# A minibinder on the sheet of a UbiC transcription regulator-associated domain

The binder covers a β-sheet edge and a neighboring loop on a UbiC transcription regulator-associated domain-containing protein from Devosia. All structures and binding effects here are computed rather than measured, and may be mistaken.

Target: MPSFKIIDLRSGIIEPEVHTEARSPEMAAEQALGLKLVRAGNPRNLVCRVYWQEATNTNMVRLYSKSEHPR

Starting binder: QLSQQELLRLFEEIADVMAQLLAGGGDVMPSVEFQYNPNPDENGEIPFRLQVGRRVRDYRFRRRDLRRILRRLRRRLRRRQ

Predicted complex (target, then binder):
Amino acid sequence: MPSFKIIDLRSGIIEPEVHTEARSPEMAAEQALGLKLVRAGNPRNLVCRVYWQEATNTNMVRLYSKSEHPR
Amino acid sequence: QLSQQELLRLFEEIADVMAQLLAGGGDVMPSVEFQYNPNPDENGEIPFRLQVGRRVRDYRFRRRDLRRILRRLRRRLRRRQ
Repeated sequence: MPSFKIIDLRSGIIEPEVHTEARSPEMAAEQALGLKLVRAGNPRNLVCRVYWQEATNTNMVRLYSKSEHPR
Repeated sequence: QLSQQELLRLFEEIADVMAQLLAGGGDVMPSVEFQYNPNPDENGEIPFRLQVGRRVRDYRFRRRDLRRILRRLRRRLRRRQ
């Protein structure tokens, strides 16, 4: 299972690094942050960046919360 | 010349500006993903793949050009916004 580095963009002090093994960046970030996250959304709902390595390539995705007020 | 950390930050910023230019400024930002190989190829270039929504763009940039590319992209974004 790939290992992911999650950077919570909401903290504002120090970019806390959380490392998690998961099947996908969404799952890794959900495990680390306790939120259901999606790859697209309103910029104000941006939660984190997730990084992982594949061979020599560095990969990144940005993840958003679905809503501040779940319905 | 550039550290791995500086290289990542430059690509993050480049990707951010390119995504904004491609997305057109709506209320919802499409997905943004990228990958790059920090090791230059035989031509001294770094392959960079940017995916914004369903659109995929492949670029090859020299490490030393990244700051200039970012400045040009930021100028383009300011003119639209």

The binder's first strand pairs with the target's backbone at T58, M60 and R62. The loop before it runs past target residues R39 to N42, and the first helix meets the target's R49, Y51 and R62. Each round mutates the baseline, the best binder up to that point. Mutated residues always belong to the binder, and the partners they touch belong to the target.

## The edge strand and its approach loop

Round 1 makes V32S and Y36F. V32 lies against R62 and Y36 against T58, each with backbone hydrogen bonding. The result is expected to be a much weaker binder. F36 keeps its contacts, but S32 loses the pairing and only grazes the target. Serine favors strands less than valine, which may loosen this edge.

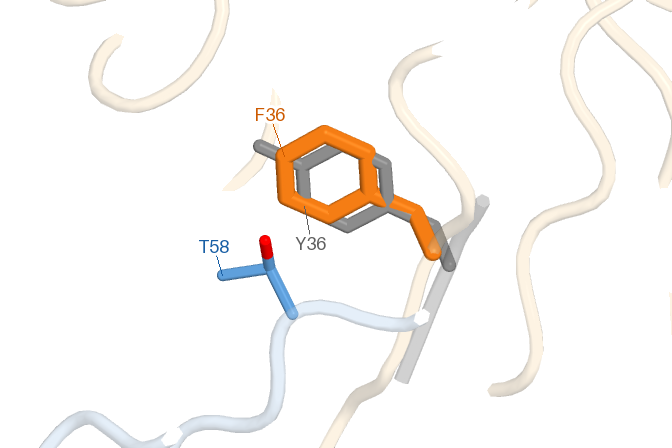
Y36F beside target T58, with the old side chain gray, the new one orange and the target blue. In every panel, a dashed line is a polar contact in that particular model; a bond that most other predictions lack is treated as absent in the text.

Round 2 tries V28L, where valine rests against G41, and F34L, where phenylalanine pairs with and covers M60. A weaker binder is expected. L28 also reaches N42 and L34 still meets M60, but binder V32 loses its backbone bond to R62. The strand may sit less well with leucine, though either mutation could be responsible.

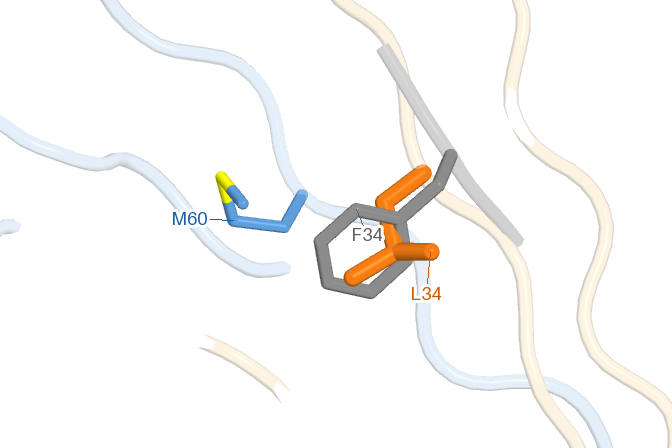
F34L next to target M60.

Round 3 combines D16E and E33R. D16 forms a salt bridge with R62, while E33 forms one with R39 and touches V61. Predicted binding is about unchanged, so the baseline stays. E16 keeps its bridge. R33 reaches W52, N59 and the acidic E54, but sits near the positive R39, so gains and costs may cancel.

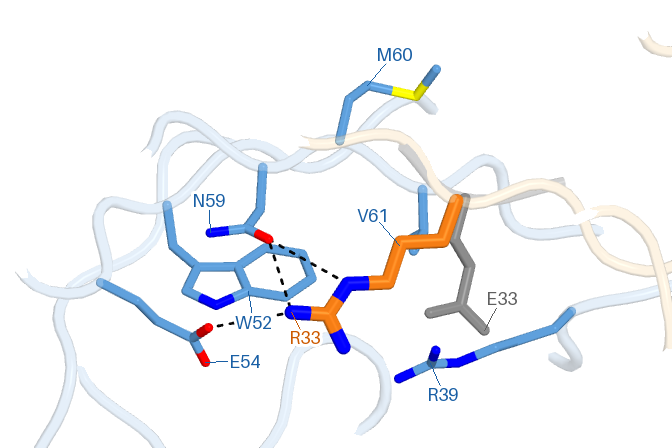
E33R among target R39, W52, E54, N59 and V61.

Round 4 pairs L8Q, at a helix position touching Y51, with E33M, at the glutamate contacting R39 and V61. This design is expected to be a stronger binder and becomes the baseline. Q8 stays against Y51, and M33 trades the salt bridge for contact with W52 alongside V61. Methionine plausibly suits that hydrophobic patch, although its contribution is not isolated.

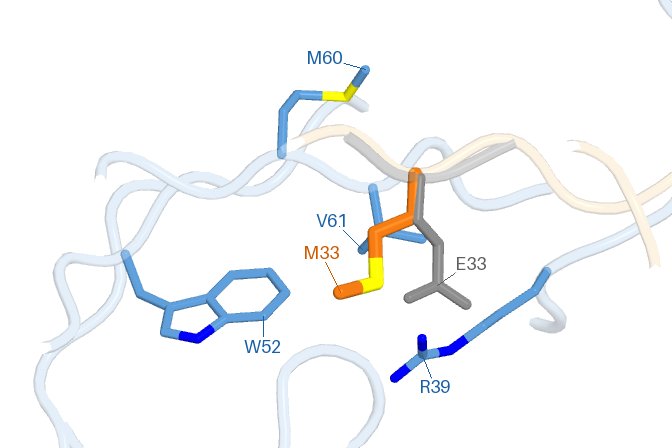
E33M with target R39, W52, M60 and V61.

Round 5 introduces S31N and F34E. S31 leans against R39, and F34 against M60. The prediction is a stronger binder, and both mutations carry forward. N31 hydrogen-bonds to R39. E34 keeps the pairing and packing with M60 and adds a salt bridge to R62, though binder V32 loses its backbone bond there. Engaging these arginines may explain the gain.

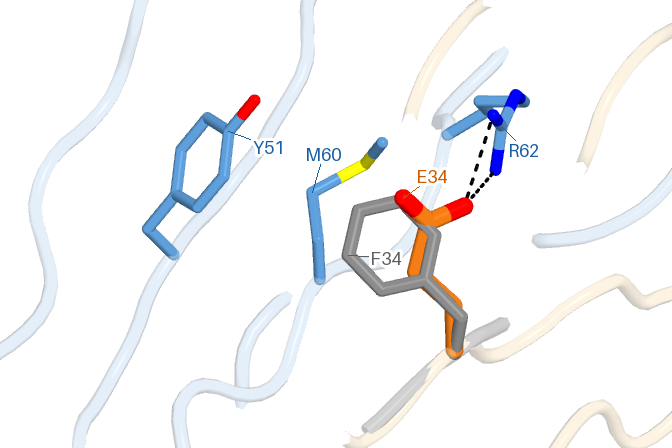
F34E near target Y51, M60 and R62.

Round 6 makes E34A and Y36L, replacing the side chains that contact M60, R62 and T58. A much weaker binder is expected. Both positions keep their backbone bonds, but the packing and salt bridge disappear, suggesting that strand pairing alone is insufficient.

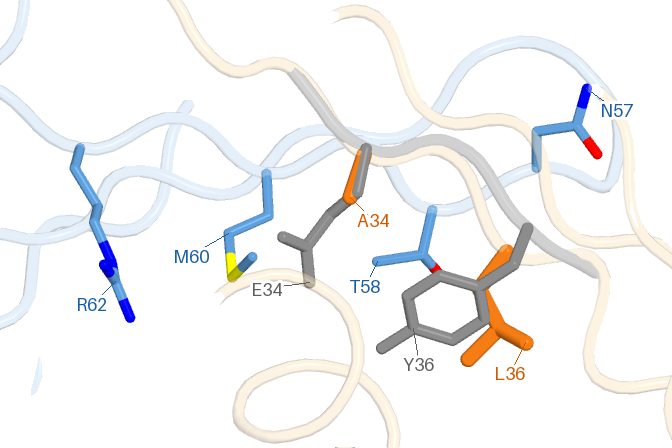
E34A and Y36L opposite target N57, T58, M60 and R62.

Round 7 tests V28I and V32S. V28 touches G41, while V32 now only skims R39 and M60 to R62. The pair is expected to give a far weaker binder. I28 reaches N42 and S32 hydrogen-bonds to R62, but binder E34 stops packing against M60. Valine at 32 may matter mainly for holding the strand in shape.

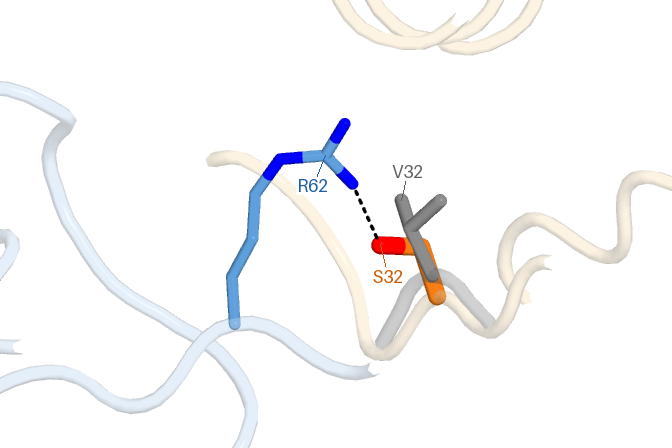
V32S beside target R62.

In round 8, E34Y and Y36L replace the glutamate contacting M60 and R62 and the tyrosine against T58. This is expected to be a weaker binder. Y34 and L36 touch M60 and T58, but the salt bridge is gone. The drop is smaller than in round 6, which differs only at 34, so tyrosine's packing probably recovers some of what alanine loses.

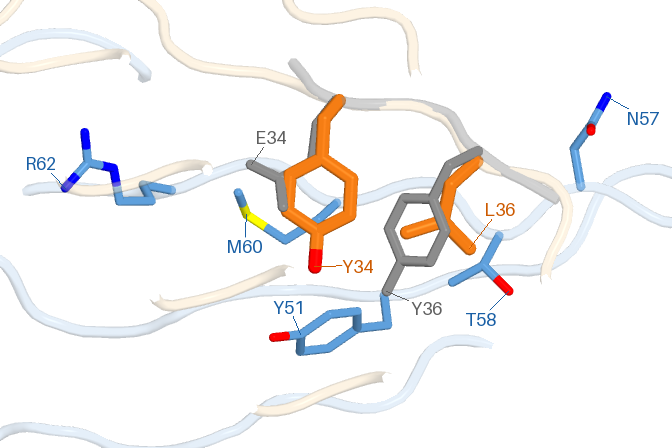
E34Y and Y36L with target Y51, T58, M60 and R62.

## The loop, the helix and their strand neighbors

Round 9 makes only V28A, shortening the side chain against G41. The design is expected to bind about as well, and is not adopted. A28 still touches G41, so valine's extra bulk appears dispensable.

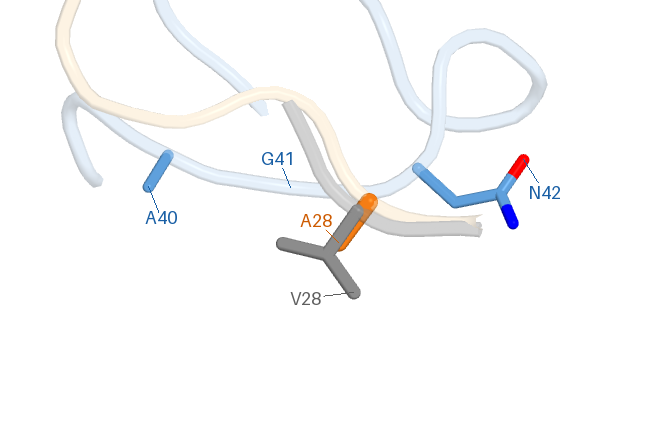
V28A along target A40, G41 and N42.

Round 10 makes E12Q. E12 lies against R49, Y51 and M60, with a salt bridge to R49, a hydrogen bond to Y51 and a backbone hydrogen bond with R62. The mutant is expected to be a stronger binder and is the new baseline. Q12 keeps the R62 bond and packing with R49 and M60, but loses the bridge and the Y51 contacts. Those losses do not explain a gain; perhaps a neutral amide is less costly to bury here.

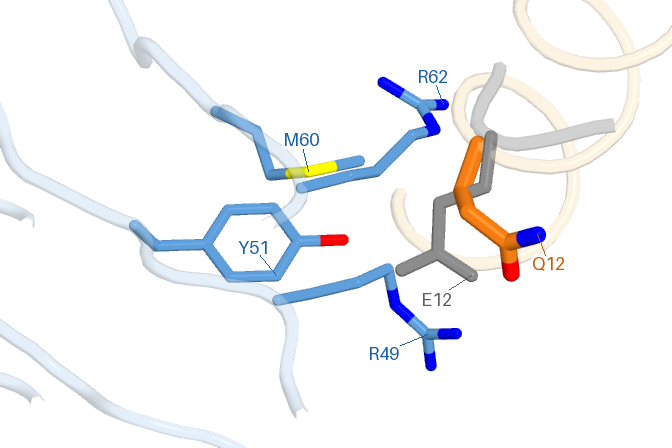
E12Q among target R49, Y51, M60 and R62.

Round 11 combines N31E and Y36F. N31 hydrogen-bonds to R39, and Y36 lies along T58. The expectation is a weaker binder. E31 still touches R39 but forms neither a hydrogen bond nor a salt bridge, while F36 keeps its contacts. The lost bond or the missing tyrosine hydroxyl could be the cost.

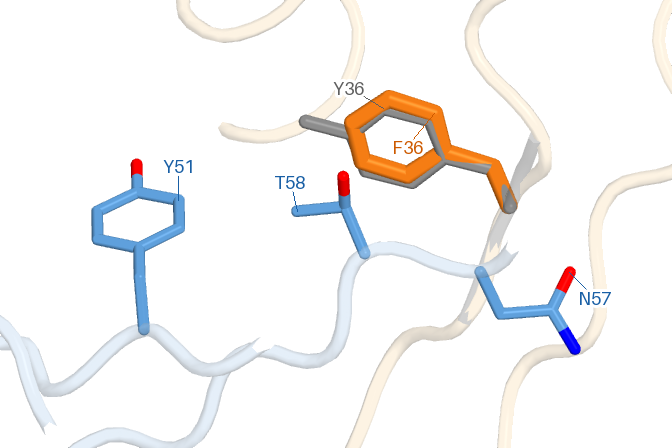
Y36F near target Y51, N57 and T58.

Round 12 brings A15F and V32D, at positions that only brush R62 and, for V32, its surroundings. The outcome is expected to be a much weaker binder. F15 makes little contact, while D32 gains a salt bridge to R62. Aspartate's poor fit in strands may outweigh that bridge, though the bulky phenylalanine could also contribute.

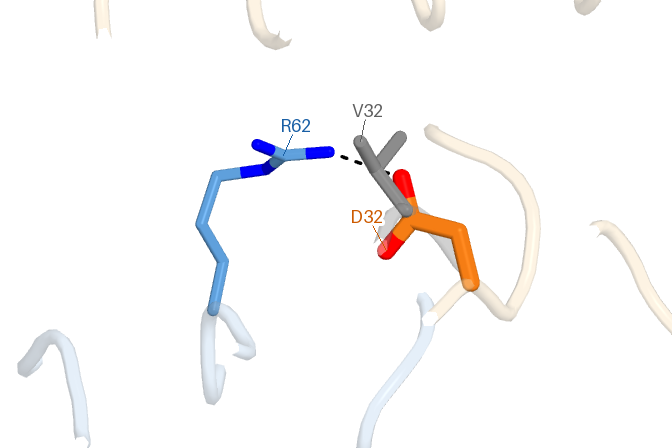
V32D beside target R62.

Round 13 makes E34P and Q35I. E34 engages M60 and R62, while Q35 touches N57 and hydrogen-bonds to N59. A far weaker binder is predicted. P34 stays against M60 and I35 against N57, but the salt bridge and N59 bond vanish. Proline also lacks a backbone NH and may distort the strand.

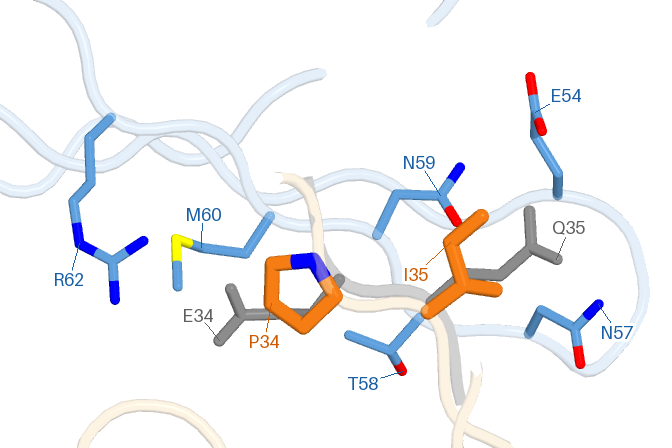
E34P and Q35I facing target N57, N59, M60 and R62.

Round 14 tries D27K and Q35N. D27 makes a backbone hydrogen bond with N42, and Q35 contacts N57 and N59. Expected binding holds roughly level, and the baseline stands. K27 hardly touches the target, while N35 hydrogen-bonds to both asparagines. The shorter amide seems adequate, or it may offset a loss at 27.

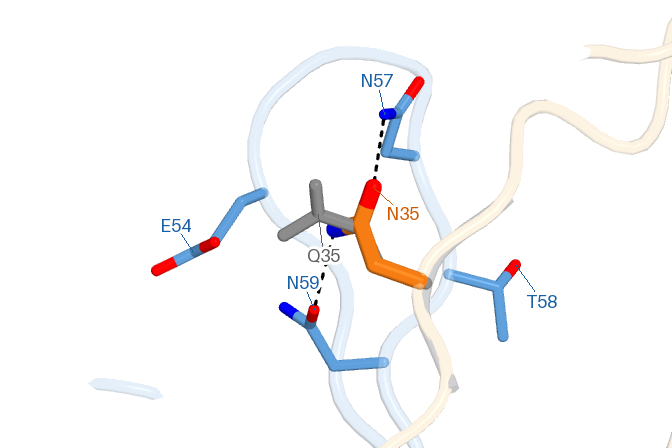
Q35N with target E54, N57, T58 and N59.

## The helix face and both binder strands

Round 15 makes Q12E and Q51R. Q12 contacts R49, M60 and R62, whereas binder Q51, in the second strand, has no lasting target contact. This is expected to be a weaker binder. R51 finds no steady partner, and E12 regains its R49 bridge and its bond to target Y51. As in round 10, the neutral side chain seems preferable despite those bonds.

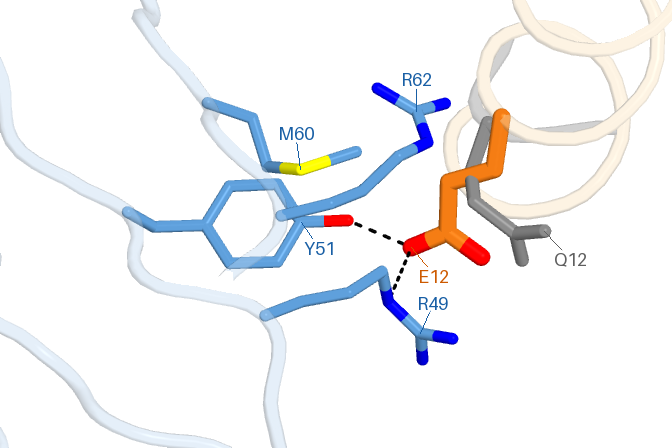
Q12E among target R49, Y51, M60 and R62.

Round 16 pairs R9K with V32E. R9 bridges to target E15 and lies near the like-charged R49, while V32 skims the sheet around R62. A much weaker binder is expected. K9 loses steady contact, and E32 forms a salt bridge with R62. The lost E15 bridge may matter, but the result also fits a need for valine's nonpolar, branched shape.

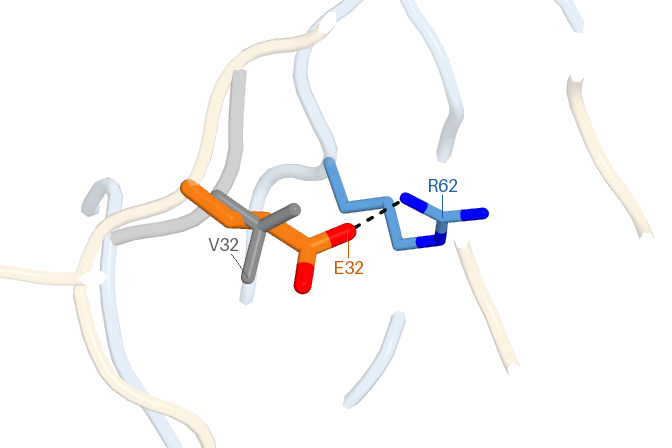
V32E beside target R62.

Round 17 makes M33K and Y36L. M33 nestles against W52, N59 and V61, and Y36 against T58. The design is expected to be a weaker binder. K33 touches the same residues but brings charge to a largely nonpolar patch, and L36 retains only its backbone bonding. Either could account for the decline.

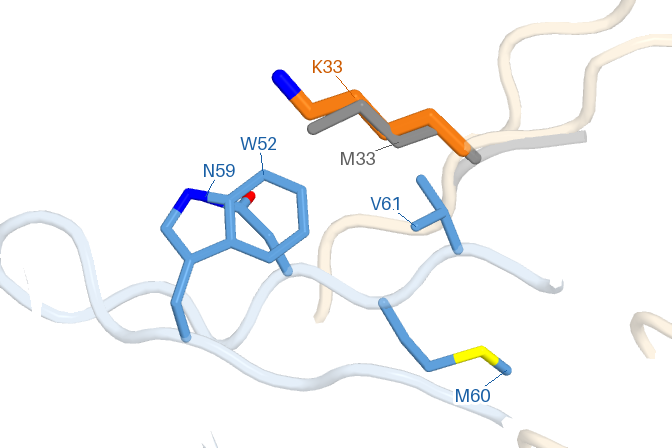
M33K against target W52, N59, M60 and V61.

## What this surface asks of a binder

The best design is the round 10 baseline, carrying L8Q, E12Q, S31N, E33M and F34E. It has a confidently modelled interface and is expected to be a much stronger binder than the start.

Final binder: QLSQQELQRLFQEIADVMAQLLAGGGDVMPNVMEQYNPNPDENGEIPFRLQVGRRVRDYRFRRRDLRRILRRLRRRLRRRQ

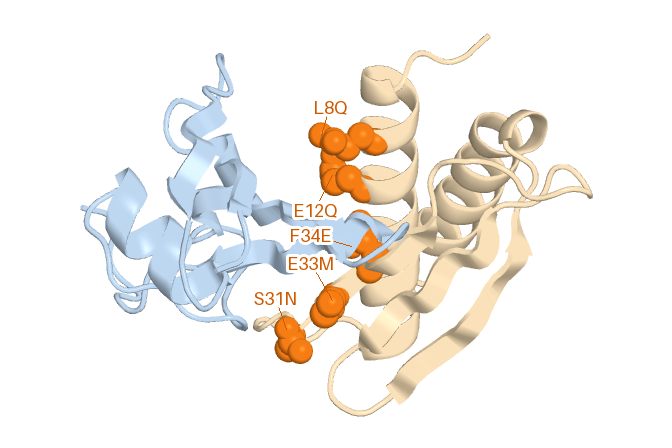
The final complex, with the target pale blue, the binder pale orange and side chains that differ from the start as orange spheres.

The predictions favor a strand paired with target M60 and T58 through binder positions 34 and 36. They favor glutamate at 34, reaching across M60 to R62, and tyrosine at 36. Position 33 suits methionine against the target's W52 and V61, while amides at 31 and 35 meet its R39 and N59. In the helix, glutamine at 12 has the clearest individual support, and glutamine at 8 keeps contact with target Y51. Loop position 28 needs little bulk.

The predictions argue against alanine or proline at 34, replacing Y36, and polar or acidic residues in place of V32, although each was tested alongside another mutation. Acids should not simply be added wherever the target offers an arginine: a salt bridge accompanies a predicted gain at binder position 34, but predicted losses at 12 and 32.